# Mutating a nanobody against a Tsi6 domain-containing protein

The target was a Tsi6 domain-containing protein from Cellvibrionaceae.

Target sequence: MNLLNVERAALQAIDKFTNQKIINTNDPSIQSILAQLNFIASCAKQGKNPRSSLPEGKSFTYGIISSREFASPDELELKKYLIEVDKELYPEAYKS

Starting nanobody (VHH), numbered sequentially along the chain: EVQLVESGGGLVQAGGSLRLSCVASGITVGDSHLAWYRQPPGNERDWVATILPGVITYADSVKGRFTVSRDNAKNTLYLQMNSLEPEDTATYYCWDDWNEIWGQGTLVTVSS

Predicted complex (target, then binder):
Amino acid sequence: MNLLNVERAALQAIDKFTNQKIINTNDPSIQSILAQLNFIASCAKQGKNPRSSLPEGKSFTYGIISSREFASPDELELKKYLIEVDKELYPEAYKS
Amino acid sequence: EVQLVESGGGLVQAGGSLRLSCVASGITVGDSHLAWYRQPPGNERDWVATILPGVITYADSVKGRFTVSRDNAKNTLYLQMNSLEPEDTATYYCWDDWNEIWGQGTLVTVSS
């Protein structure tokens, strides 16, 4: 895991989600994604692994939320930014 | 069972202050992903603020006026609201993101 790349990807996703008119940022699901991205960026900025910084028994849910709720072409475009974060958090899952 | 109970709402004059409480059970507030939302009369719920370990974020409309905090000993989330305006009139809700649970809400009315 490269924490500089984790922070960069998380900040890029935050920027994209907040500077668009496709989705309602007041939606609890969207705020959940944004809060998780802010947690990831904050951990990475401090030199901490975001995966091990979660409270015991908790896991990231931005993937489940986006898979459940993003369906339109514009929403799927936003999902690509979450995929880039996921690649940096779980590089072992994206080896080909 | 997870429960969130809000309190502290009431009638307050513009420019005044109010502190809301959200008492939690079935979760540990210090480890949780929690938020405040508000629903103005006749409108949809609007995001106000989010707190999680090491991170607090605010809606632009409340930055500098509202402050979120926790008291882990009381398992309670707070919303301190200062410099209240009539447009802050709403029912305020506590939200637990990981369990997807709403509190019952507490009404805040800001008179001009």
């Amino acid at each position: 895991m490269n924490l500089l790349n984790v922070e960069r990807a998380a900040l890029q996703a935050i920027d994209k989600f907040t500077n668009q008119k496709i989705i309602n940022t007041n939606d609890p699901s969207i705020q959940s994604i944004l809060a998780q991205l802010n947690f990831i960026a904050s951990c990475a900025k401090q030199g901490k692994n975001p995966r091990s910084s979660l409270p015991e028994g908790k896991s990231f849910t931005y993937g489940i939320i986006s898979s459940r709720e993003f369906a339109s072409p514009d929403e799927l475009e936003l999902k690509k930014y979450l995929i880039e974060v996921d690649k940096e958090l779980y590089p072992e899952a994206y080896k080909s | 069972e997870v429960q969130l109970v809000e309190s502290g709402g009431g009638l307050v004059q513009a420019g005044g202050s109010l502190r809301l409480s959200c008492v939690a059970s079935g979760i540990t507030v210090g480890d949780s992903h929690l938020a405040w939302y508000r629903q103005p009369p006749g409108n949809e719920r609007d995001w106000v603020a989010t707190i999680l370990p090491g991170v607090i974020t605010y809606a632009d409309s409340v930055k500098g006026r509202f402050t979120v905090s926790r008291d882990n000993a009381k398992n309670t989330l707070y919303l301190q609201m200062n410099s209240l305006e009539p447009e802050d009139t709403a029912t305020y809700y506590c939200w637990d993101d990981w369990n997807e649970i709403w509190g019952q809400g507490t009404l805040v009315t800001v008179s001009s």

Every structure and every effect on binding described here was predicted by computation, and none was measured.

## Candidate 1: W98E

W98E replaced a large aromatic residue in the binder's CDR3 with an acidic one. The starting design, which served as the reference, had no reliable pose on the target, so W98 had no assignable partners. The mutation was predicted to impair binding. The candidate could not be placed with confidence either, and no contact explained the loss.

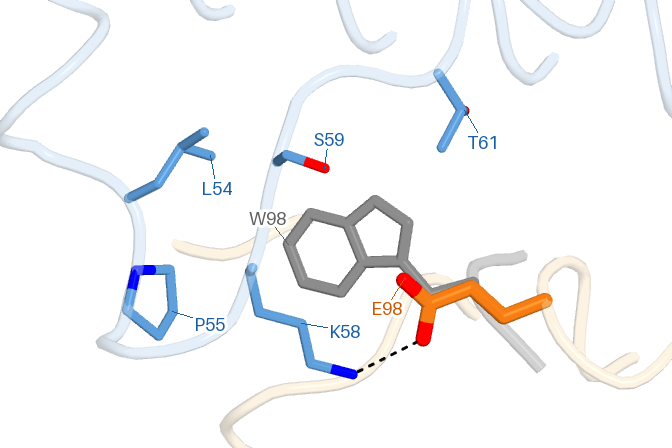
W98E, with the old side chain in gray, the new one in orange, and target residues L54, P55, K58, S59 and T61 in blue. Throughout, dashed lines are the polar contacts of just the one model drawn; some don't hold up in repeat predictions, and the text doesn't count them.

## Candidate 2: D97E

D97E lengthened an acidic CDR3 side chain, whose contacts were unknown, by one methylene. This candidate was inferior to the reference by the score. Its pose was also uncertain, so the cost could not be traced to any part of the target.

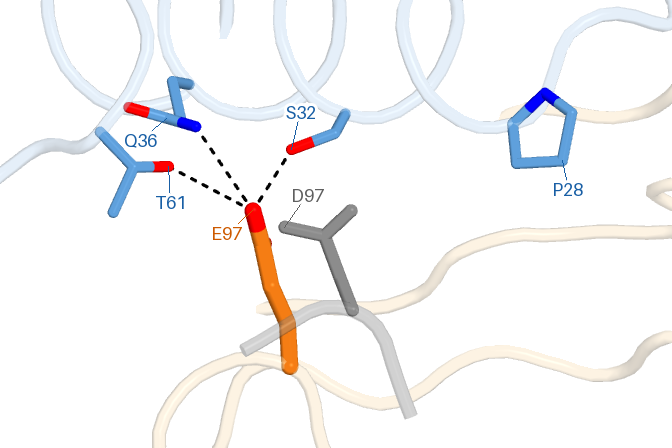
D97E, shown with target residues P28, S32, Q36 and T61.

## Candidate 3: L34M

In CDR1, L34M exchanged a branched hydrophobic residue with no established target partner for a more flexible one. The change was predicted to be roughly neutral. The binding geometry remained unresolved, and the mutation was not kept.

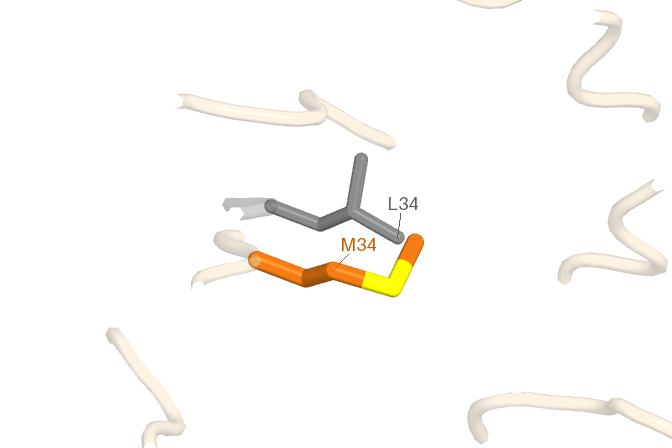
L34M, with no target residue near enough to be drawn.

## Candidate 4: E100D

E100D shortened a CDR3 side chain while preserving its negative charge. What E100 touched in the reference could not be determined. The candidate was predicted to bind worse, and it gave no dependable pose from which to infer a cause.

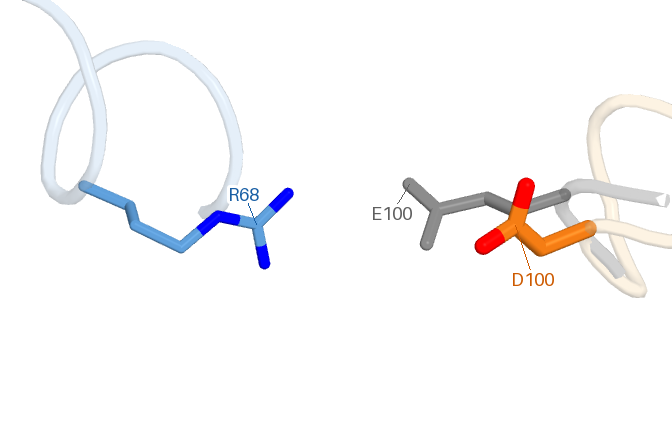
E100D, shown with target residue R68.

## Candidate 5: L52G

L52G removed the side chain of a CDR2 leucine whose target contacts were undefined. The mutation was predicted to be deleterious. Glycine gives up hydrophobic surface and loosens the backbone, and either might have mattered, but the modelled complex was too uncertain to tell.

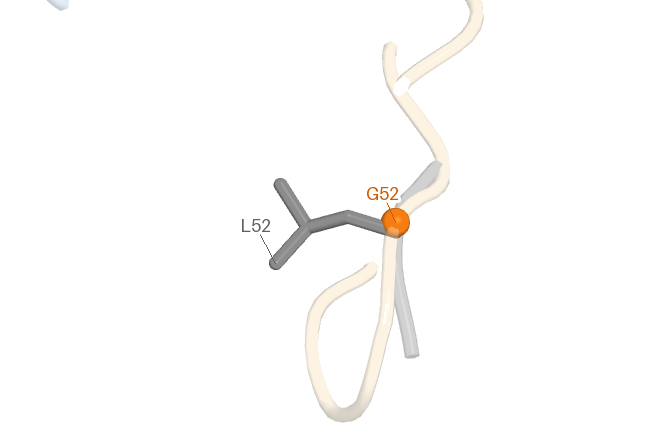
L52G, with the old binder overlaid on the new pose and no target residue within drawing range.

## Candidate 6: E100P

E100P put proline into CDR3 in place of the glutamate, which had no known partner. By the score, the result was inferior to the reference, and its placement was unreliable. Since aspartate had also fared poorly here, the loop may have preferred glutamate, although no contact showed why.

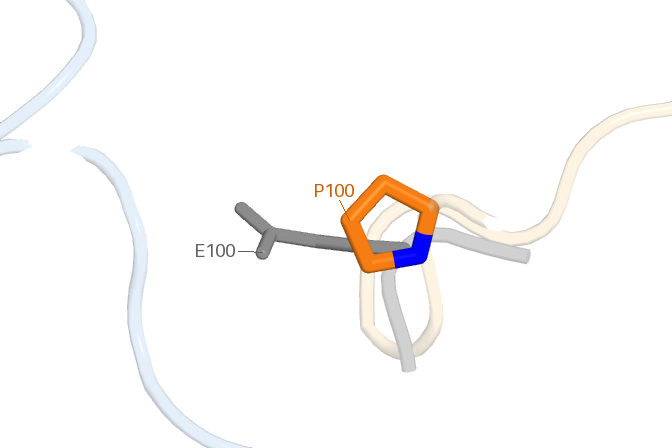
E100P, with the old binder superimposed on the new pose and no target residue close enough to show.

## Candidate 7: T57E

T57E introduced a longer, charged side chain at a small polar position in CDR2. The threonine's contacts could not be read from the reference. Binding was predicted to worsen. The candidate did not settle into a credible pose, leaving the reason open.

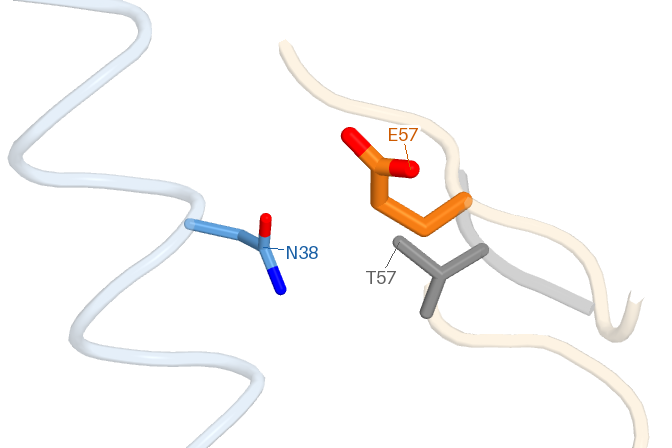
T57E, shown with target residue N38.

## Candidate 8: D31M

D31M traded a CDR1 aspartate, with no identifiable partner, for a hydrophobic methionine. The exchange was predicted to impair binding. With neither complex well defined, the loss of charge could not be separated from the gain in bulk.

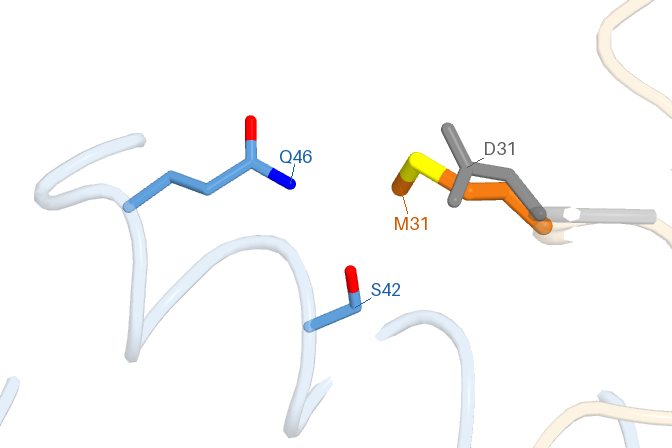
D31M, with the old binder laid over the new pose and target residues S42 and Q46 drawn.

## Candidate 9: H33N

H33N replaced an imidazole ring in CDR1 with a smaller polar amide. No target contacts could be assigned to H33. The candidate was predicted to bind worse than the reference. Its orientation on the target was doubtful and offered no structural explanation.

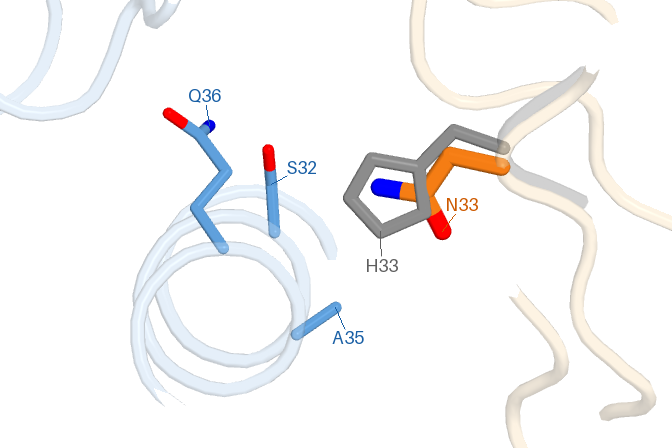
H33N, shown with target residues S32, A35 and Q36.

## Candidate 10: G54H

G54H added a ring-bearing side chain at a CDR2 glycine whose position relative to the target was unknown. It was predicted to be deleterious, and no trustworthy pose emerged. Glycine permits turns that other residues disfavor, so loop strain was one possible cause.

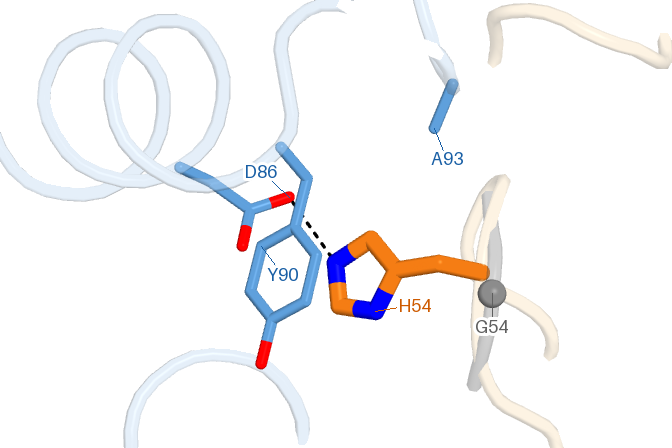
G54H, with the old binder overlaid on the new pose and target residues D86, Y90 and A93 drawn.

## Candidate 11: H33F

H33F exchanged the CDR1 histidine, whose partners were undefined, for a nonpolar aromatic residue. The candidate was predicted to bind far better and became the reference.

The nanobody now adopted a well-defined pose, with its F33 lying against target residues A35, Q36 and F39 on a helix. A phenyl ring probably suited the alanine methyl, the aliphatic part of the glutamine and the neighboring aromatic ring. Histidine has polar nitrogens that are costly to bury, and asparagine is both polar and smaller, which was consistent with the earlier result for H33N.

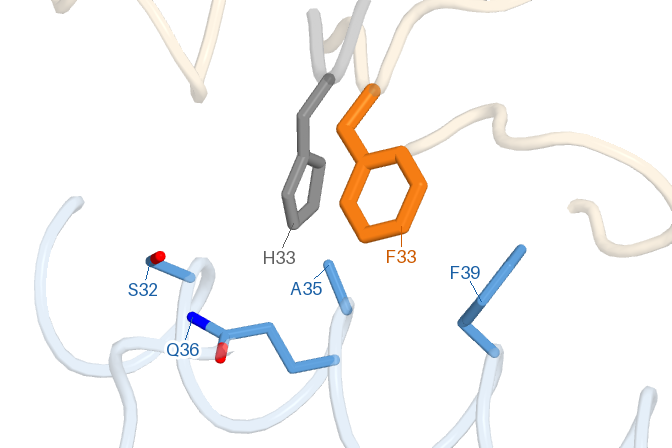
H33F, shown with target residues S32, A35, Q36 and F39.

## Candidate 12: T57D

On the H33F background, T57D placed a carboxylate in CDR2 where threonine had only grazed target N38. The modelled interface deteriorated sharply. D57 held no consistent contact with the target.

The loss of so light a contact seemed too little to explain the effect. Both acidic replacements at this position had fared poorly, suggesting that negative charge was unwelcome or that the β-branched threonine supported the local backbone.

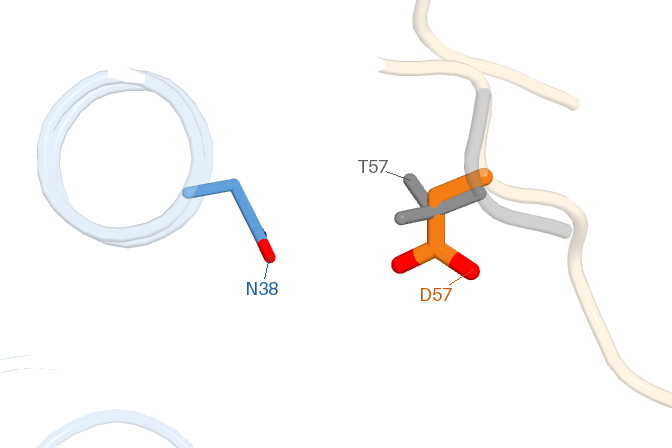
T57D, shown with target residue N38.

## Candidate 13: V55T

V55T swapped a methyl group for a hydroxyl in CDR2, at a valine that rested against target N38. The candidate was far inferior by the score.

T55 formed a hydrogen bond to target S42, but the packing against N38 was gone. Because valine and threonine are nearly the same shape, polarity was the likely problem. The new bond may not have repaid the cost of taking a hydroxyl out of water and losing nonpolar contact.

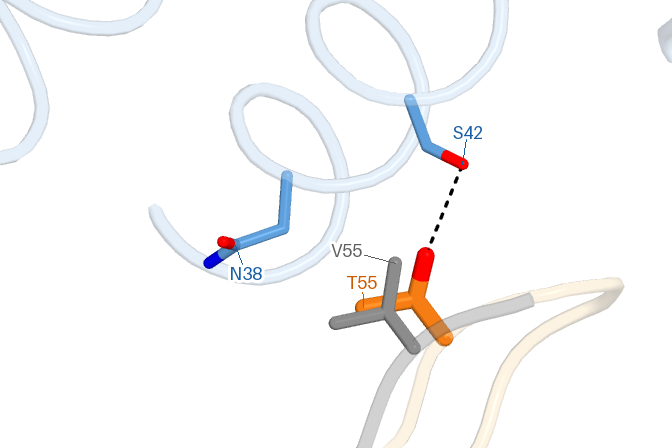
V55T, shown with target residues N38 and S42.

## Candidate 14: N99R

N99R installed a long, positively charged side chain in CDR3, where asparagine had made no persistent target contact. The mutation was predicted to impair binding. R99 lay close to target K58, so repulsion between the positive charges was a plausible cause.

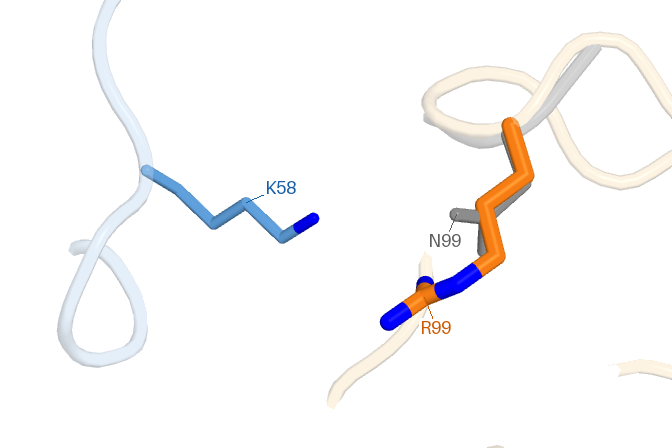
N99R, shown with target residue K58.

## Candidate 15: W98E

W98E was made again, this time in the H33F reference, where the CDR3 tryptophan lay against target L54, K58 and S59. The candidate was predicted to bind far worse.

E98 stayed in contact with K58 and formed a salt bridge with it, but no longer engaged L54 or S59. Elsewhere, binder D46 gained a hydrogen bond to target N26. These polar gains apparently could not replace the broad surface that the indole ring had offered to the target loop.

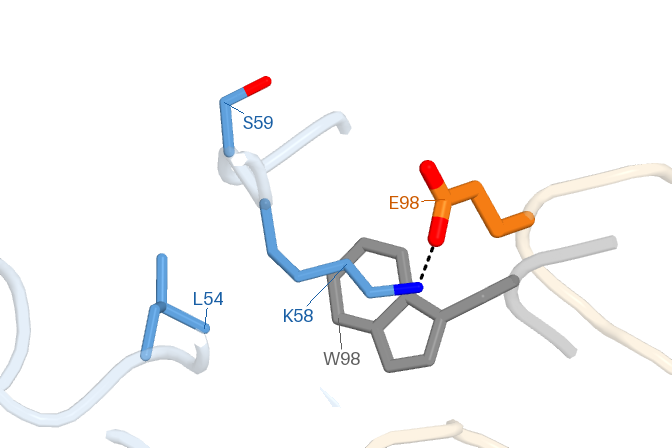
W98E, shown with target residues L54, K58 and S59.

## Candidate 16: F33Q

F33Q substituted a flexible amide for the CDR1 ring that contacted target A35, Q36 and F39. It was predicted to be strongly deleterious, and the nanobody could no longer be placed reliably. Histidine, asparagine and glutamine had now all left the pose unresolved, supporting the inference that a nonpolar ring at position 33 anchored the binder on the helix.

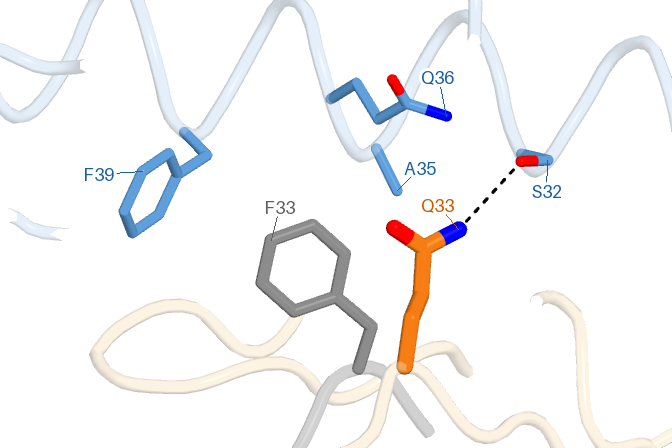
F33Q, shown with target residues S32, A35, Q36 and F39.

## Candidate 17: P53L

P53L replaced a CDR2 proline, which just brushed target F39, with leucine. The modelled interface improved, and the design carrying H33F+P53L became the reference.

L53 nestled against target F39, L54 and P55, and other contacts shifted as well. Binder F33 gained target S32 while giving up F39, binder T50 met target A35, and binder L52 met target Q36. The framework residue W47 lost its hydrogen bond to target Q31. Leucine's longer reach probably filled a hydrophobic patch between the target's helix and loop, although freeing the backbone from proline may also have contributed.

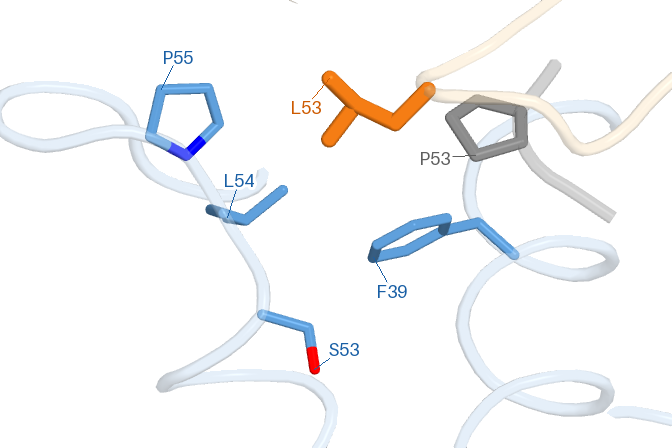
P53L, shown with target residues F39, S53, L54 and P55.

## Candidate 18: D31E

D31E extended a CDR1 acid that made only glancing contact with target P55. Predicted binding was essentially unchanged from the H33F+P53L reference, which was retained. E31 touched P55 just as lightly, suggesting a position at the rim of the interface with room for either length.

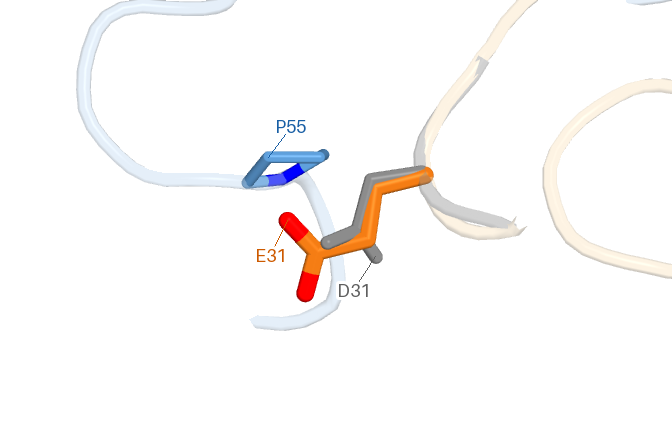
D31E, shown with target residue P55.

## Candidate 19: D97E

D97E was repeated on the H33F+P53L reference, where the CDR3 aspartate sat against target S32 and hydrogen-bonded to it. The mutation was predicted to impair binding severely.

E97 still touched S32 but lost the hydrogen bond, and binder W95 and W102 both came away from target P28. In exchange, binder D31 settled against target P55, and binder W98 gained a hydrogen bond to the backbone of target S59. The extra methylene probably misplaced the carboxylate and shifted CDR3, at a cost that the new contacts did not cover.

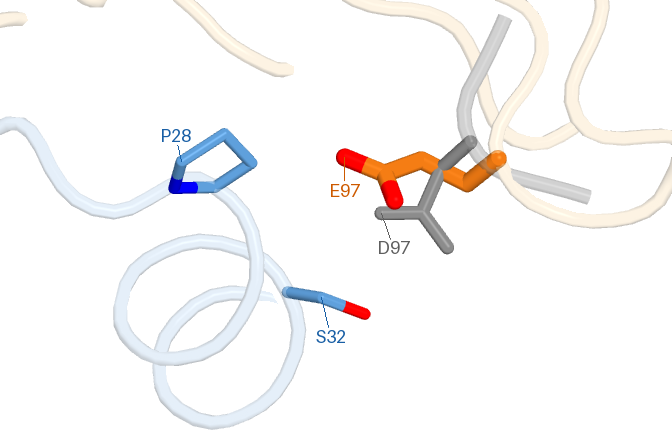
D97E, shown with target residues P28 and S32.

## The final design: H33F+P53L

The best design overall carried H33F+P53L. It was predicted to bind far better than the starting nanobody, and its interface was modelled with confidence.

Final sequence: EVQLVESGGGLVQAGGSLRLSCVASGITVGDSFLAWYRQPPGNERDWVATILLGVITYADSVKGRFTVSRDNAKNTLYLQMNSLEPEDTATYYCWDDWNEIWGQGTLVTVSS

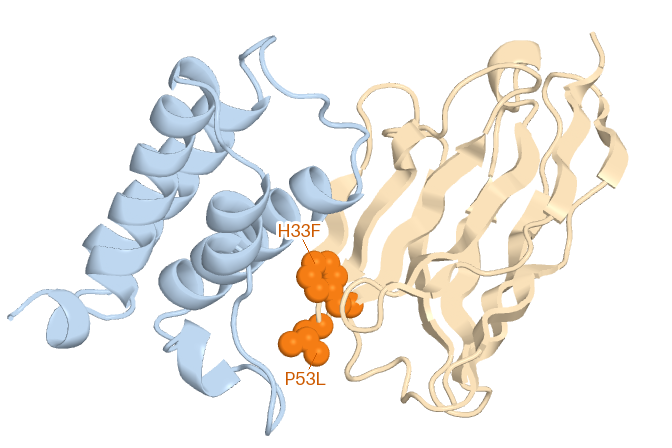
The whole final complex, with the target in pale blue, the binder in pale orange and the H33F+P53L side chains as orange spheres.

## What the predictions favored against this target

The predictions favored nonpolar coverage of the target's helical face from S32 to S42. Binder position 33 did best with phenylalanine, which in the final model lay against target S32, A35 and Q36. In CDR2, leucine was preferred to proline at 53, where it spanned target F39, L54 and P55, and valine was preferred to threonine at 55, beside target N38, F39 and S42. Binder L52 added contact with target Q36 and F39, while the small, uncharged T50 and T57 met target A35 and N38, respectively.

In CDR3, the favored residues were a short aspartate at 97, hydrogen-bonded to target S32, and a broad tryptophan at 98, against target P55 and K58. The binder's aromatic Y37, W95 and W102 gathered around target P28. From the framework, D46 touched target N26, and W47 made a backbone hydrogen bond to N26 while resting on target Q31. These framework residues, along with T50 and W95, were never mutated, so their roles were inferred from the model alone.

The predictions argued against polar replacements at binder positions 33 and 55, acids at 57 and 98, a longer acid at 97, and a positive charge at 99 near target K58. L52G, G54H, D31M and both replacements of E100 were also unfavorable, though only tested in a design with no reliable pose. A new hydrogen bond or salt bridge did not rescue any candidate that gave up existing packing, so the modelled preference was to preserve the close fit and extend it with hydrophobic side chains where the target offered nonpolar surface.